Student: The target is a DUF4442 domain-containing protein from Alphaproteobacteria: MSIYKMIRDHMDKSVPFAKVTGVELVEVSPQRGVAALKKRPEVENHIQTMHAGAMFTLGEAASGAALGGVLGDQLLAARPVAADASIKYLKTGKTDLTATAVANRDAEAIRQELADVGKVVFDINVAIADAEGVTVAEMVVNWHVKKTG

The starting design is a 76-residue minibinder: SNNYMFTPEFVQRLIEVFERELSDSEEARRYLAEARRLLEEFRRTGSEEVYFRMMNRLSKAFALYKKHEKEAEARR

Where do they meet?

Tutor: Binder F6, in a loop, and helices 1 and 3 cover a largely hydrophobic patch that includes target I3, M6, I7, H10, L75 and L76. Binder E48 pairs with target R79, and binder K66 with target D73. Every structure and outcome here is a computed prediction, not a laboratory measurement.

Student: Binder F52 lies against target R79 and T148. Is F52->D predicted to bind better or worse than the start?

Tutor: Better, and it carries forward. D52 forms a salt bridge with target R79, which keeps its bridge to binder E48. A second negative charge probably suits that arginine better than a ring does.

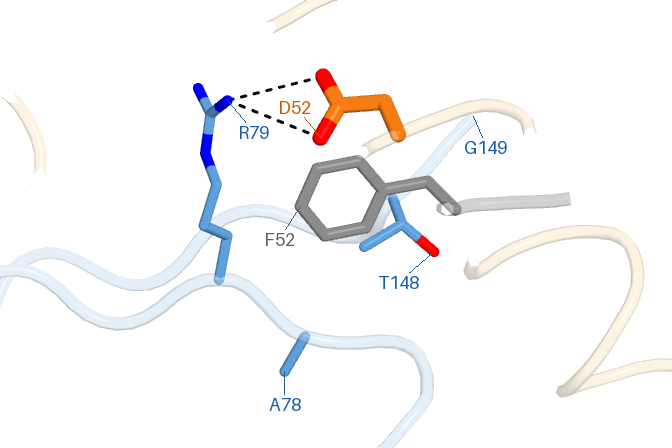
F52->D near target R79 and T148, with the old side chain gray, the new one orange and target residues blue. Each close-up shows one of several predicted models, with close polar atoms joined by dashes; some don't hold up in repeat predictions, and the text doesn't count them.

Student: Binder F10 touches target M6, I7 and H10, binder F18 meets target I3, and E48 has that bridge. Does F10->L with F18->W and E48->F qualify as an improvement?

Tutor: It doesn't; predicted binding falls sharply. No reliable pose emerges. Losing the charge pair or reshaping the hydrophobic face could each be responsible.

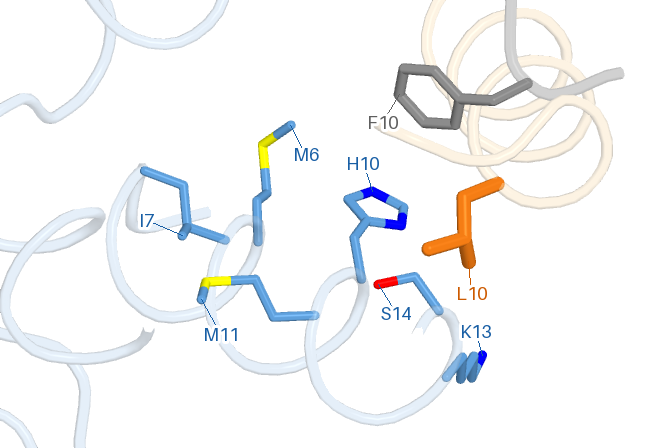
F10->L near target M6, I7 and H10.

Student: Binder N2 grazes target R79 and V81, while binder F62 covers target I3, Y4, I7, D73 and L76. Is binding preserved, improved or reduced by N2->I with F62->Y?

Tutor: Preserved in the prediction, so neither is kept. I2 makes no steady contact. Y62 hydrogen-bonds to target D73 but leaves target Y4 and I7, perhaps an even trade.

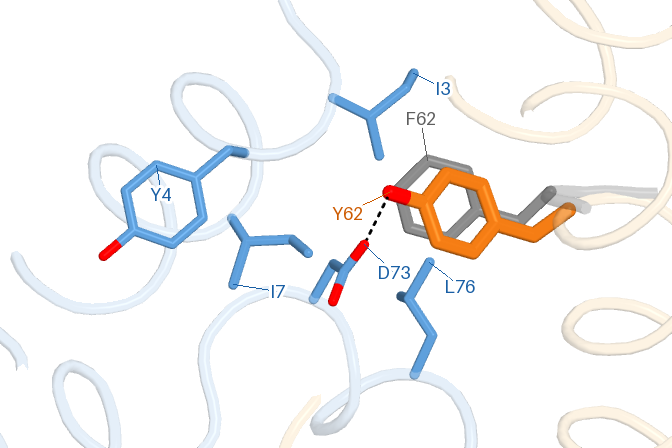
F62->Y near target I3, D73 and L76.

Student: Binder M55 rests on target L76, and binder Y65 on target I3. Would M55->R with Y65->N outcompete the best design so far?

Tutor: No, it is predicted to lose badly, with no dependable placement. Both substitutions put polar groups where hydrophobic packing was, a likely cost, though neither is isolated.

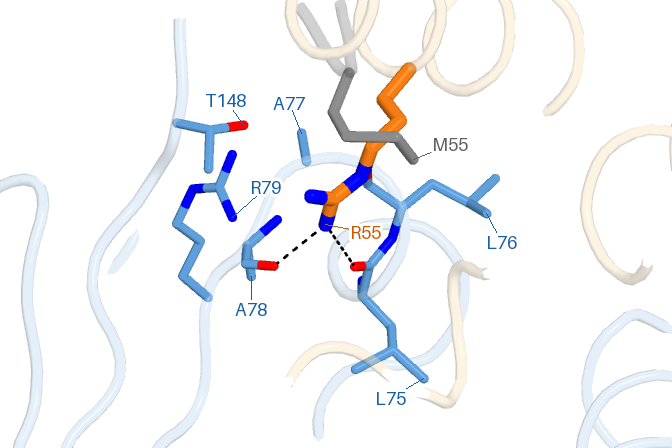
M55->R near target L76 and R79.

Student: Binder F6 nestles against target H10, L75 and L76. Does F6->E hurt?

Tutor: Yes, it greatly hurts predicted binding, and the pose becomes uncertain. A carboxylate is probably costly to bury beside two leucines.

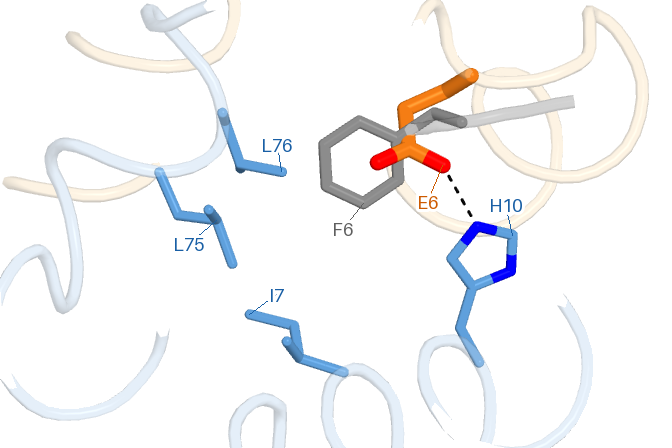
F6->E near target H10, L75 and L76.

Student: Binder N56 touches target G149, and binder K66 bridges to target D73. Is the mutant with N56->V and K66->N a better binder?

Tutor: Yes, it is predicted to be, and both carry forward. V56 skims target A77, T148 and G149, and N66 only brushes target D73. Binder S59 gains a hydrogen bond to that aspartate's backbone, and binder F62 and A63 gain contact with target G72 and D73, respectively. Closer seating of helix 3 may outweigh the lost bridge.

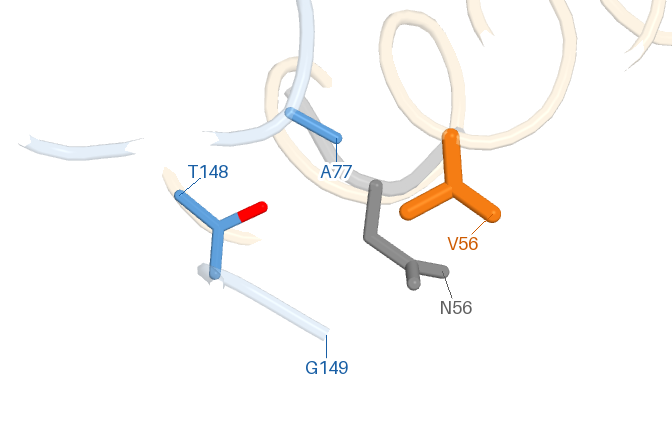
N56->V near target A77, T148 and G149.

Student: Binder L58 just reaches target L76, and binder F62 spans target I3, I7, G72, D73 and L76. Is L58->W with F62->V better or worse?

Tutor: Far worse in predicted binding, with no trustworthy pose. Valine may be too short for that patch, or tryptophan may crowd the interface.

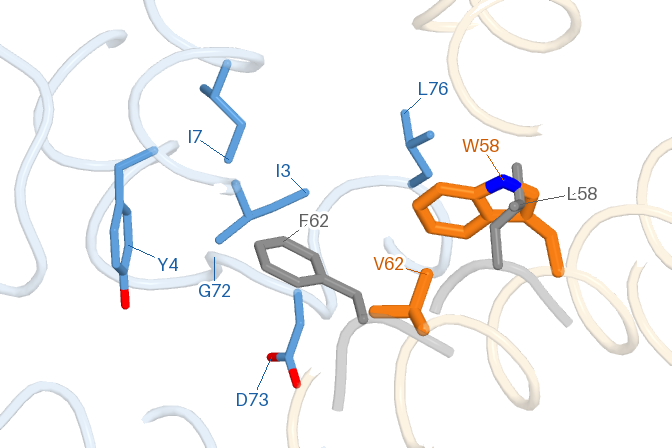
F62->V and L58->W near target I3, D73 and L76.

Student: If I can only afford improvements, does F6->S qualify? It removes the binder's ring from target H10, L75 and L76.

Tutor: It doesn't; computed binding goes down. S6 hydrogen-bonds to target H10, but the pose shifts, binder M5 loses its backbone bond to that histidine, and binder F10 leaves target M6 and I7. A small polar group apparently cannot replace packing against the leucines.

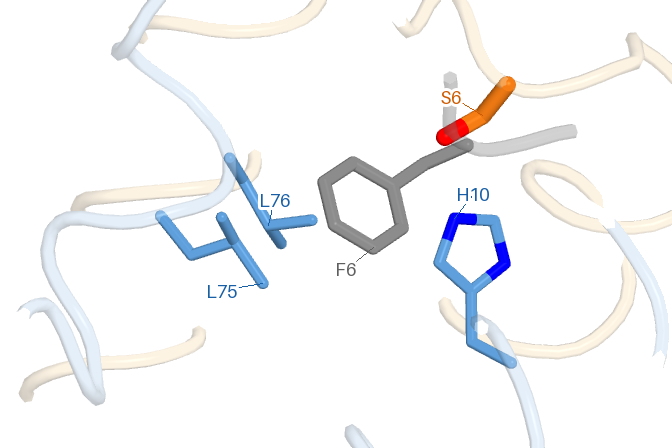
F6->S near target H10, L75 and L76.

Student: Binder F18 leans on target I3. Does F18->L preserve, improve or reduce binding?

Tutor: Predicted binding is preserved, and F18 stays. Leucine still reaches target I3, so a smaller hydrophobic side chain seems sufficient here.

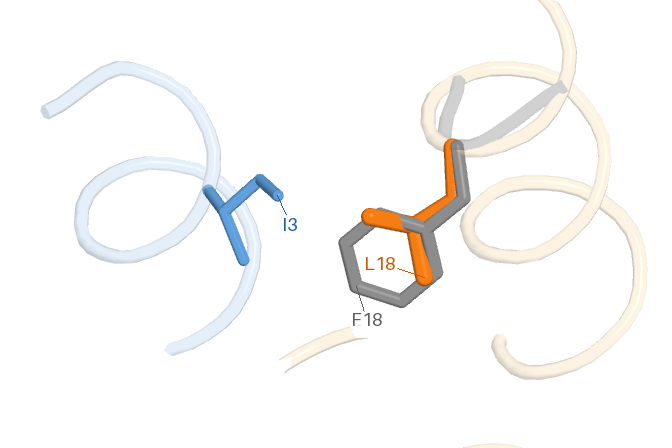
F18->L beside target I3.

Student: Would F62->M outcompete the best design so far? It replaces the binder's ring against target I3, I7, G72, D73 and L76.

Tutor: No, it is expected to lose by a wide margin. M62 picks up target Y4 but loses target I7 and G72. Binder N66 bonds to that tyrosine, while binder S59 and A63 release target D73, suggesting that helix 3 sits less well.

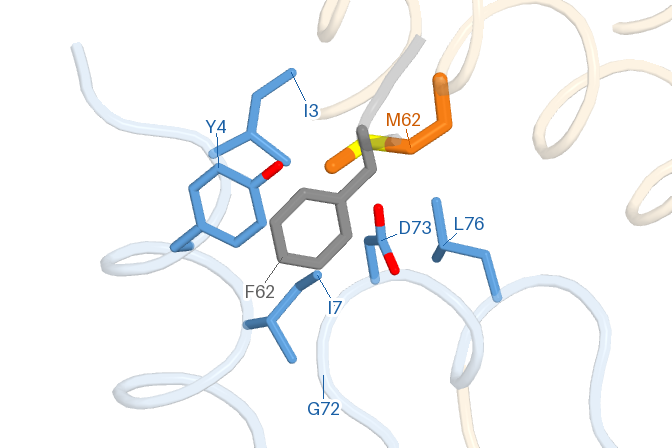
F62->M near target I3, Y4, D73 and L76.

Student: Does F62->Y alone, on that same patch, hurt?

Tutor: Yes, predicted binding drops steeply. Tyrosine touches the same residues, so the contacts don't explain it. It was tolerated alongside N2->I, before positions 56 and 66 changed, so context seems to matter.

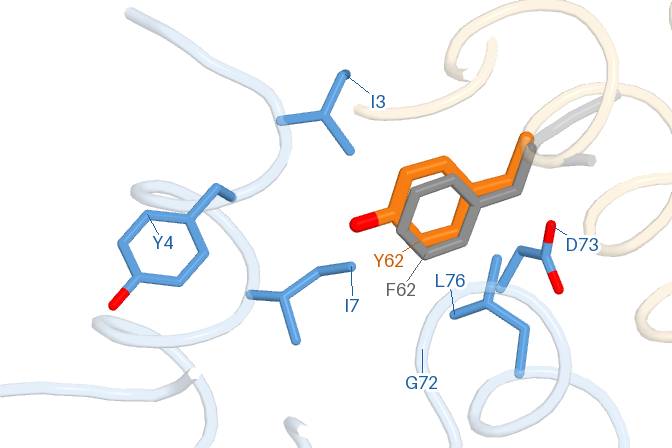
F62->Y near target I7, G72 and D73.

Student: Does F18->W alone, where the binder meets target I3, make a better binder?

Tutor: No, a much poorer one by prediction, without a convincing pose. Since phenylalanine and leucine both fit, tryptophan is probably too bulky.

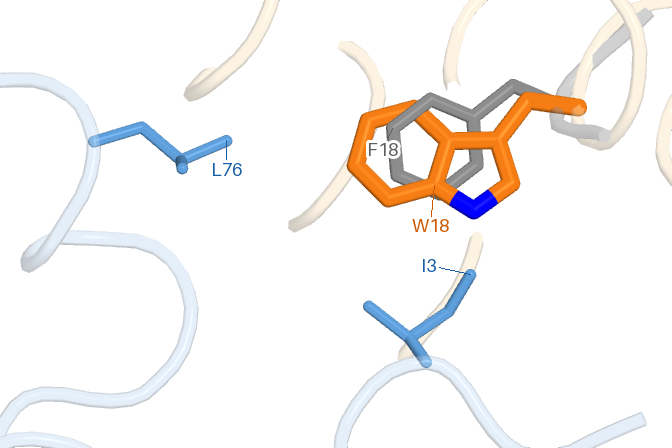
F18->W laid onto the earlier design's pose, near target I3 and L76.

Student: Binder L14 contacts target I3, M6 and L76, and binder F62 still covers its patch around target I3 and D73. Is L14->R with F62->M better or worse?

Tutor: Better; predicted binding improves, and both carry forward. R14 touches only target M6, and M62 holds target I3, D73 and L76. Binder F10 and L58 gain packing on target L76, and binder F18 on target M6. Since F62->M alone fares badly, L14->R makes the difference here, perhaps by letting its neighbors repack.

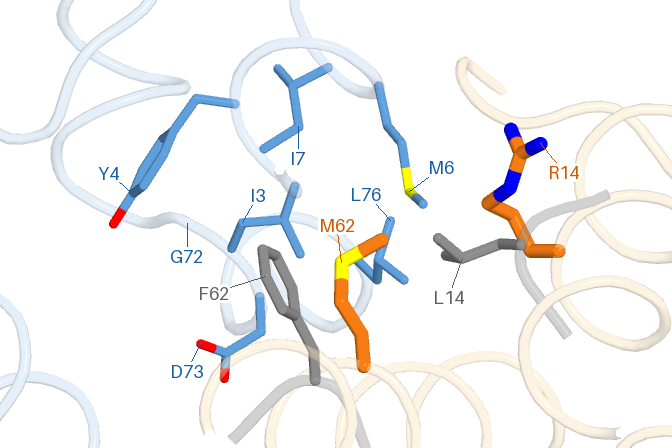
F62->M and L14->R near target I3, M6, D73 and L76.

Student: Binder R14 now rests on target M6, and binder V56 skims target A77, T148 and G149. Does R14->L with V56->I qualify as a gain?

Tutor: It doesn't; modelled binding falls a long way. L14 regains target I3, M6 and L76, while those new contacts of binder F10, F18 and L58 vanish. This resembles the lone F62->M mutant, suggesting the reversal is at fault, though V56->I may contribute.

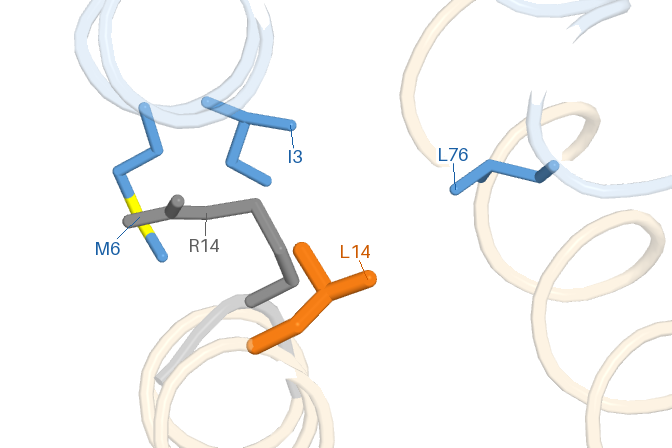
R14->L near target I3, M6 and L76.

Student: Binder R13 has no steady contact, binder R14 meets target M6, and binder L58 meets target L76. What happens to binding with R13->K, R14->L and L58->A?

Tutor: It improves in the prediction, and all three carry forward. L14 only grazes target M6 and L76, A58 only grazes target L76, and binder K13 sits near the like-charged target K13. Those contacts don't explain the gain. Possibly a smaller residue at 58 helps accommodate L14 and M62 together, but no mutant isolates it.

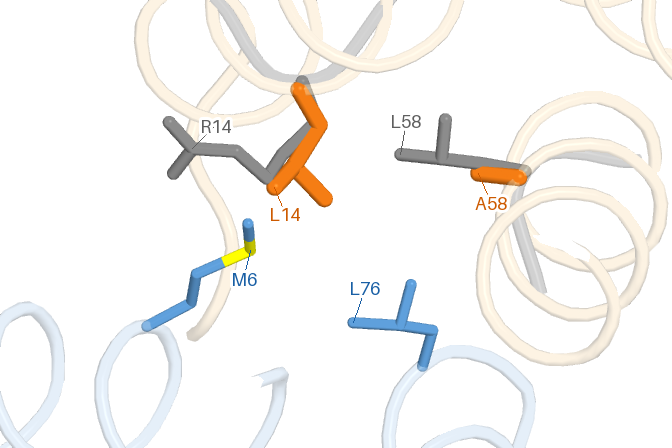
R14->L and L58->A near target M6 and L76.

Student: Binder M55 lies against target L76. Would M55->F outcompete the best design so far?

Tutor: No, it is predicted to fall far behind. F55 still meets target L76, and contacts even appear elsewhere, so the cause is unclear. A rigid ring may fit less well than flexible methionine.

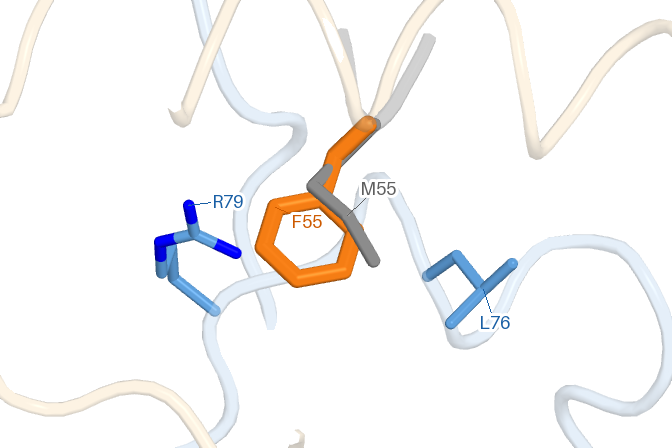
M55->F near target L76 and R79.

Student: Binder F6 still sits against target H10, L75 and L76. Does F6->Y hurt?

Tutor: Yes, computed binding suffers greatly. Y6 keeps target H10 and L76 but loses target L75. As with glutamate and serine, added polarity seems unwelcome here.

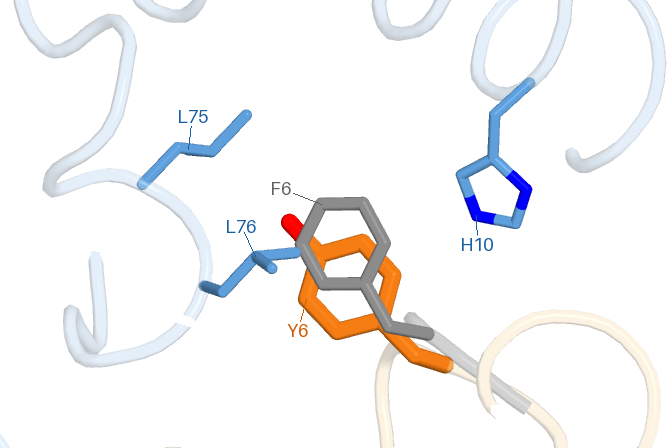
F6->Y near target H10, L75 and L76.

Student: Binder F10 now touches target H10, and binder N66 target I3. Does F10->L with N66->A give a better binder?

Tutor: No, the prediction is a far poorer one. L10 moves to target S14, and A66 scarcely reaches target I3 and D73. Binder M5 and F6 both lose target H10, which may be the main cost, although binder L14 gains it.

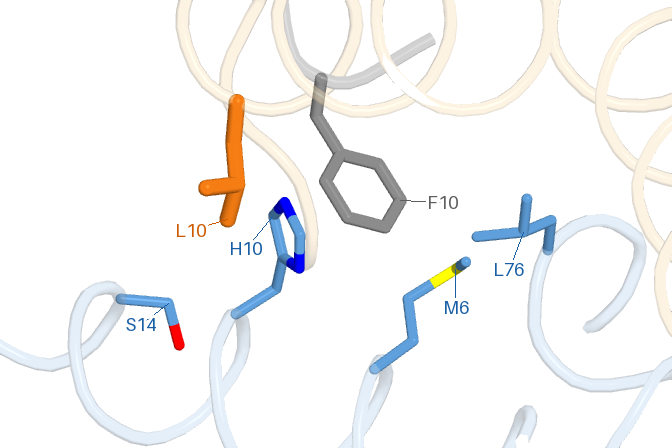
F10->L near target H10 and S14.

Student: Binder V56 brushes target A77, T148 and G149, and binder M62 holds target I3, D73 and L76. Is V56->I with M62->W better or worse?

Tutor: Worse; predicted binding drops. I56 stays peripheral, while W62 adds target Y4, I7 and G72. Binder F18 and Y65 lose target M6, and binder D52 loses target T148, so the added bulk may displace useful contacts.

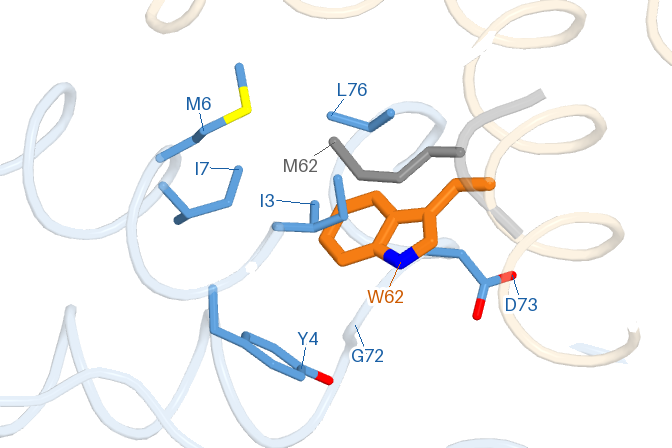
M62->W near target I3, Y4, I7 and D73.

Student: Which design is best overall?

Tutor: The one carrying R13->K, F52->D, N56->V, L58->A, F62->M and K66->N, predicted to bind far better than the start, with a confidently modelled interface: SNNYMFTPEFVQKLIEVFERELSDSEEARRYLAEARRLLEEFRRTGSEEVYDRMMVRASKAMALYNKHEKEAEARR

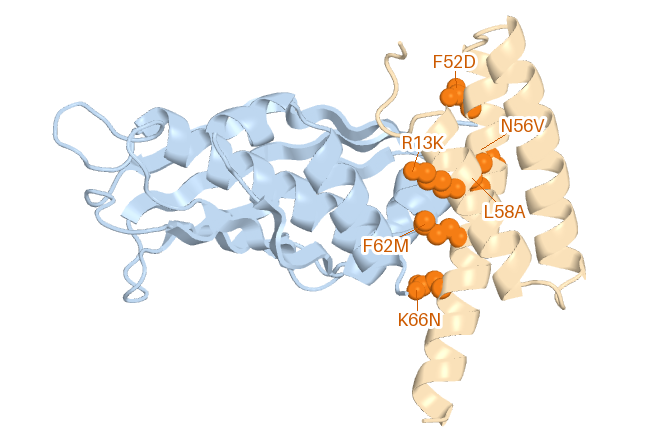
The final complex, with the target pale blue, the binder pale orange and side chains that differ from the start as orange spheres.

Student: What does this target want from a binder?

Tutor: The predictions favor a hydrophobic center with polar partners at its edges. Binder F6 covers target H10, L75 and L76, while binder F10 and the backbone of binder M5 also hold that histidine. Flexible M55 suits target L76. Acidic side chains at binder 48 and 52 pair with target R79, and binder S59 bonds to the backbone of target D73. Binder Y65 covers target M1, I3 and M6, and joins binder E69 in bonding to the backbone of target M1.

They favor phenylalanine or leucine at binder 18, and phenylalanine or methionine at 62, though methionine pays off only with changes at 14, or at 13 and 58. They disfavor polar groups at binder 6, tryptophan at 18 and phenylalanine at 55. Leucine at 10 also fares badly, though only seen in combinations. Extra contacts alone do not ensure better predicted binding, so judge each side chain together with its neighbors.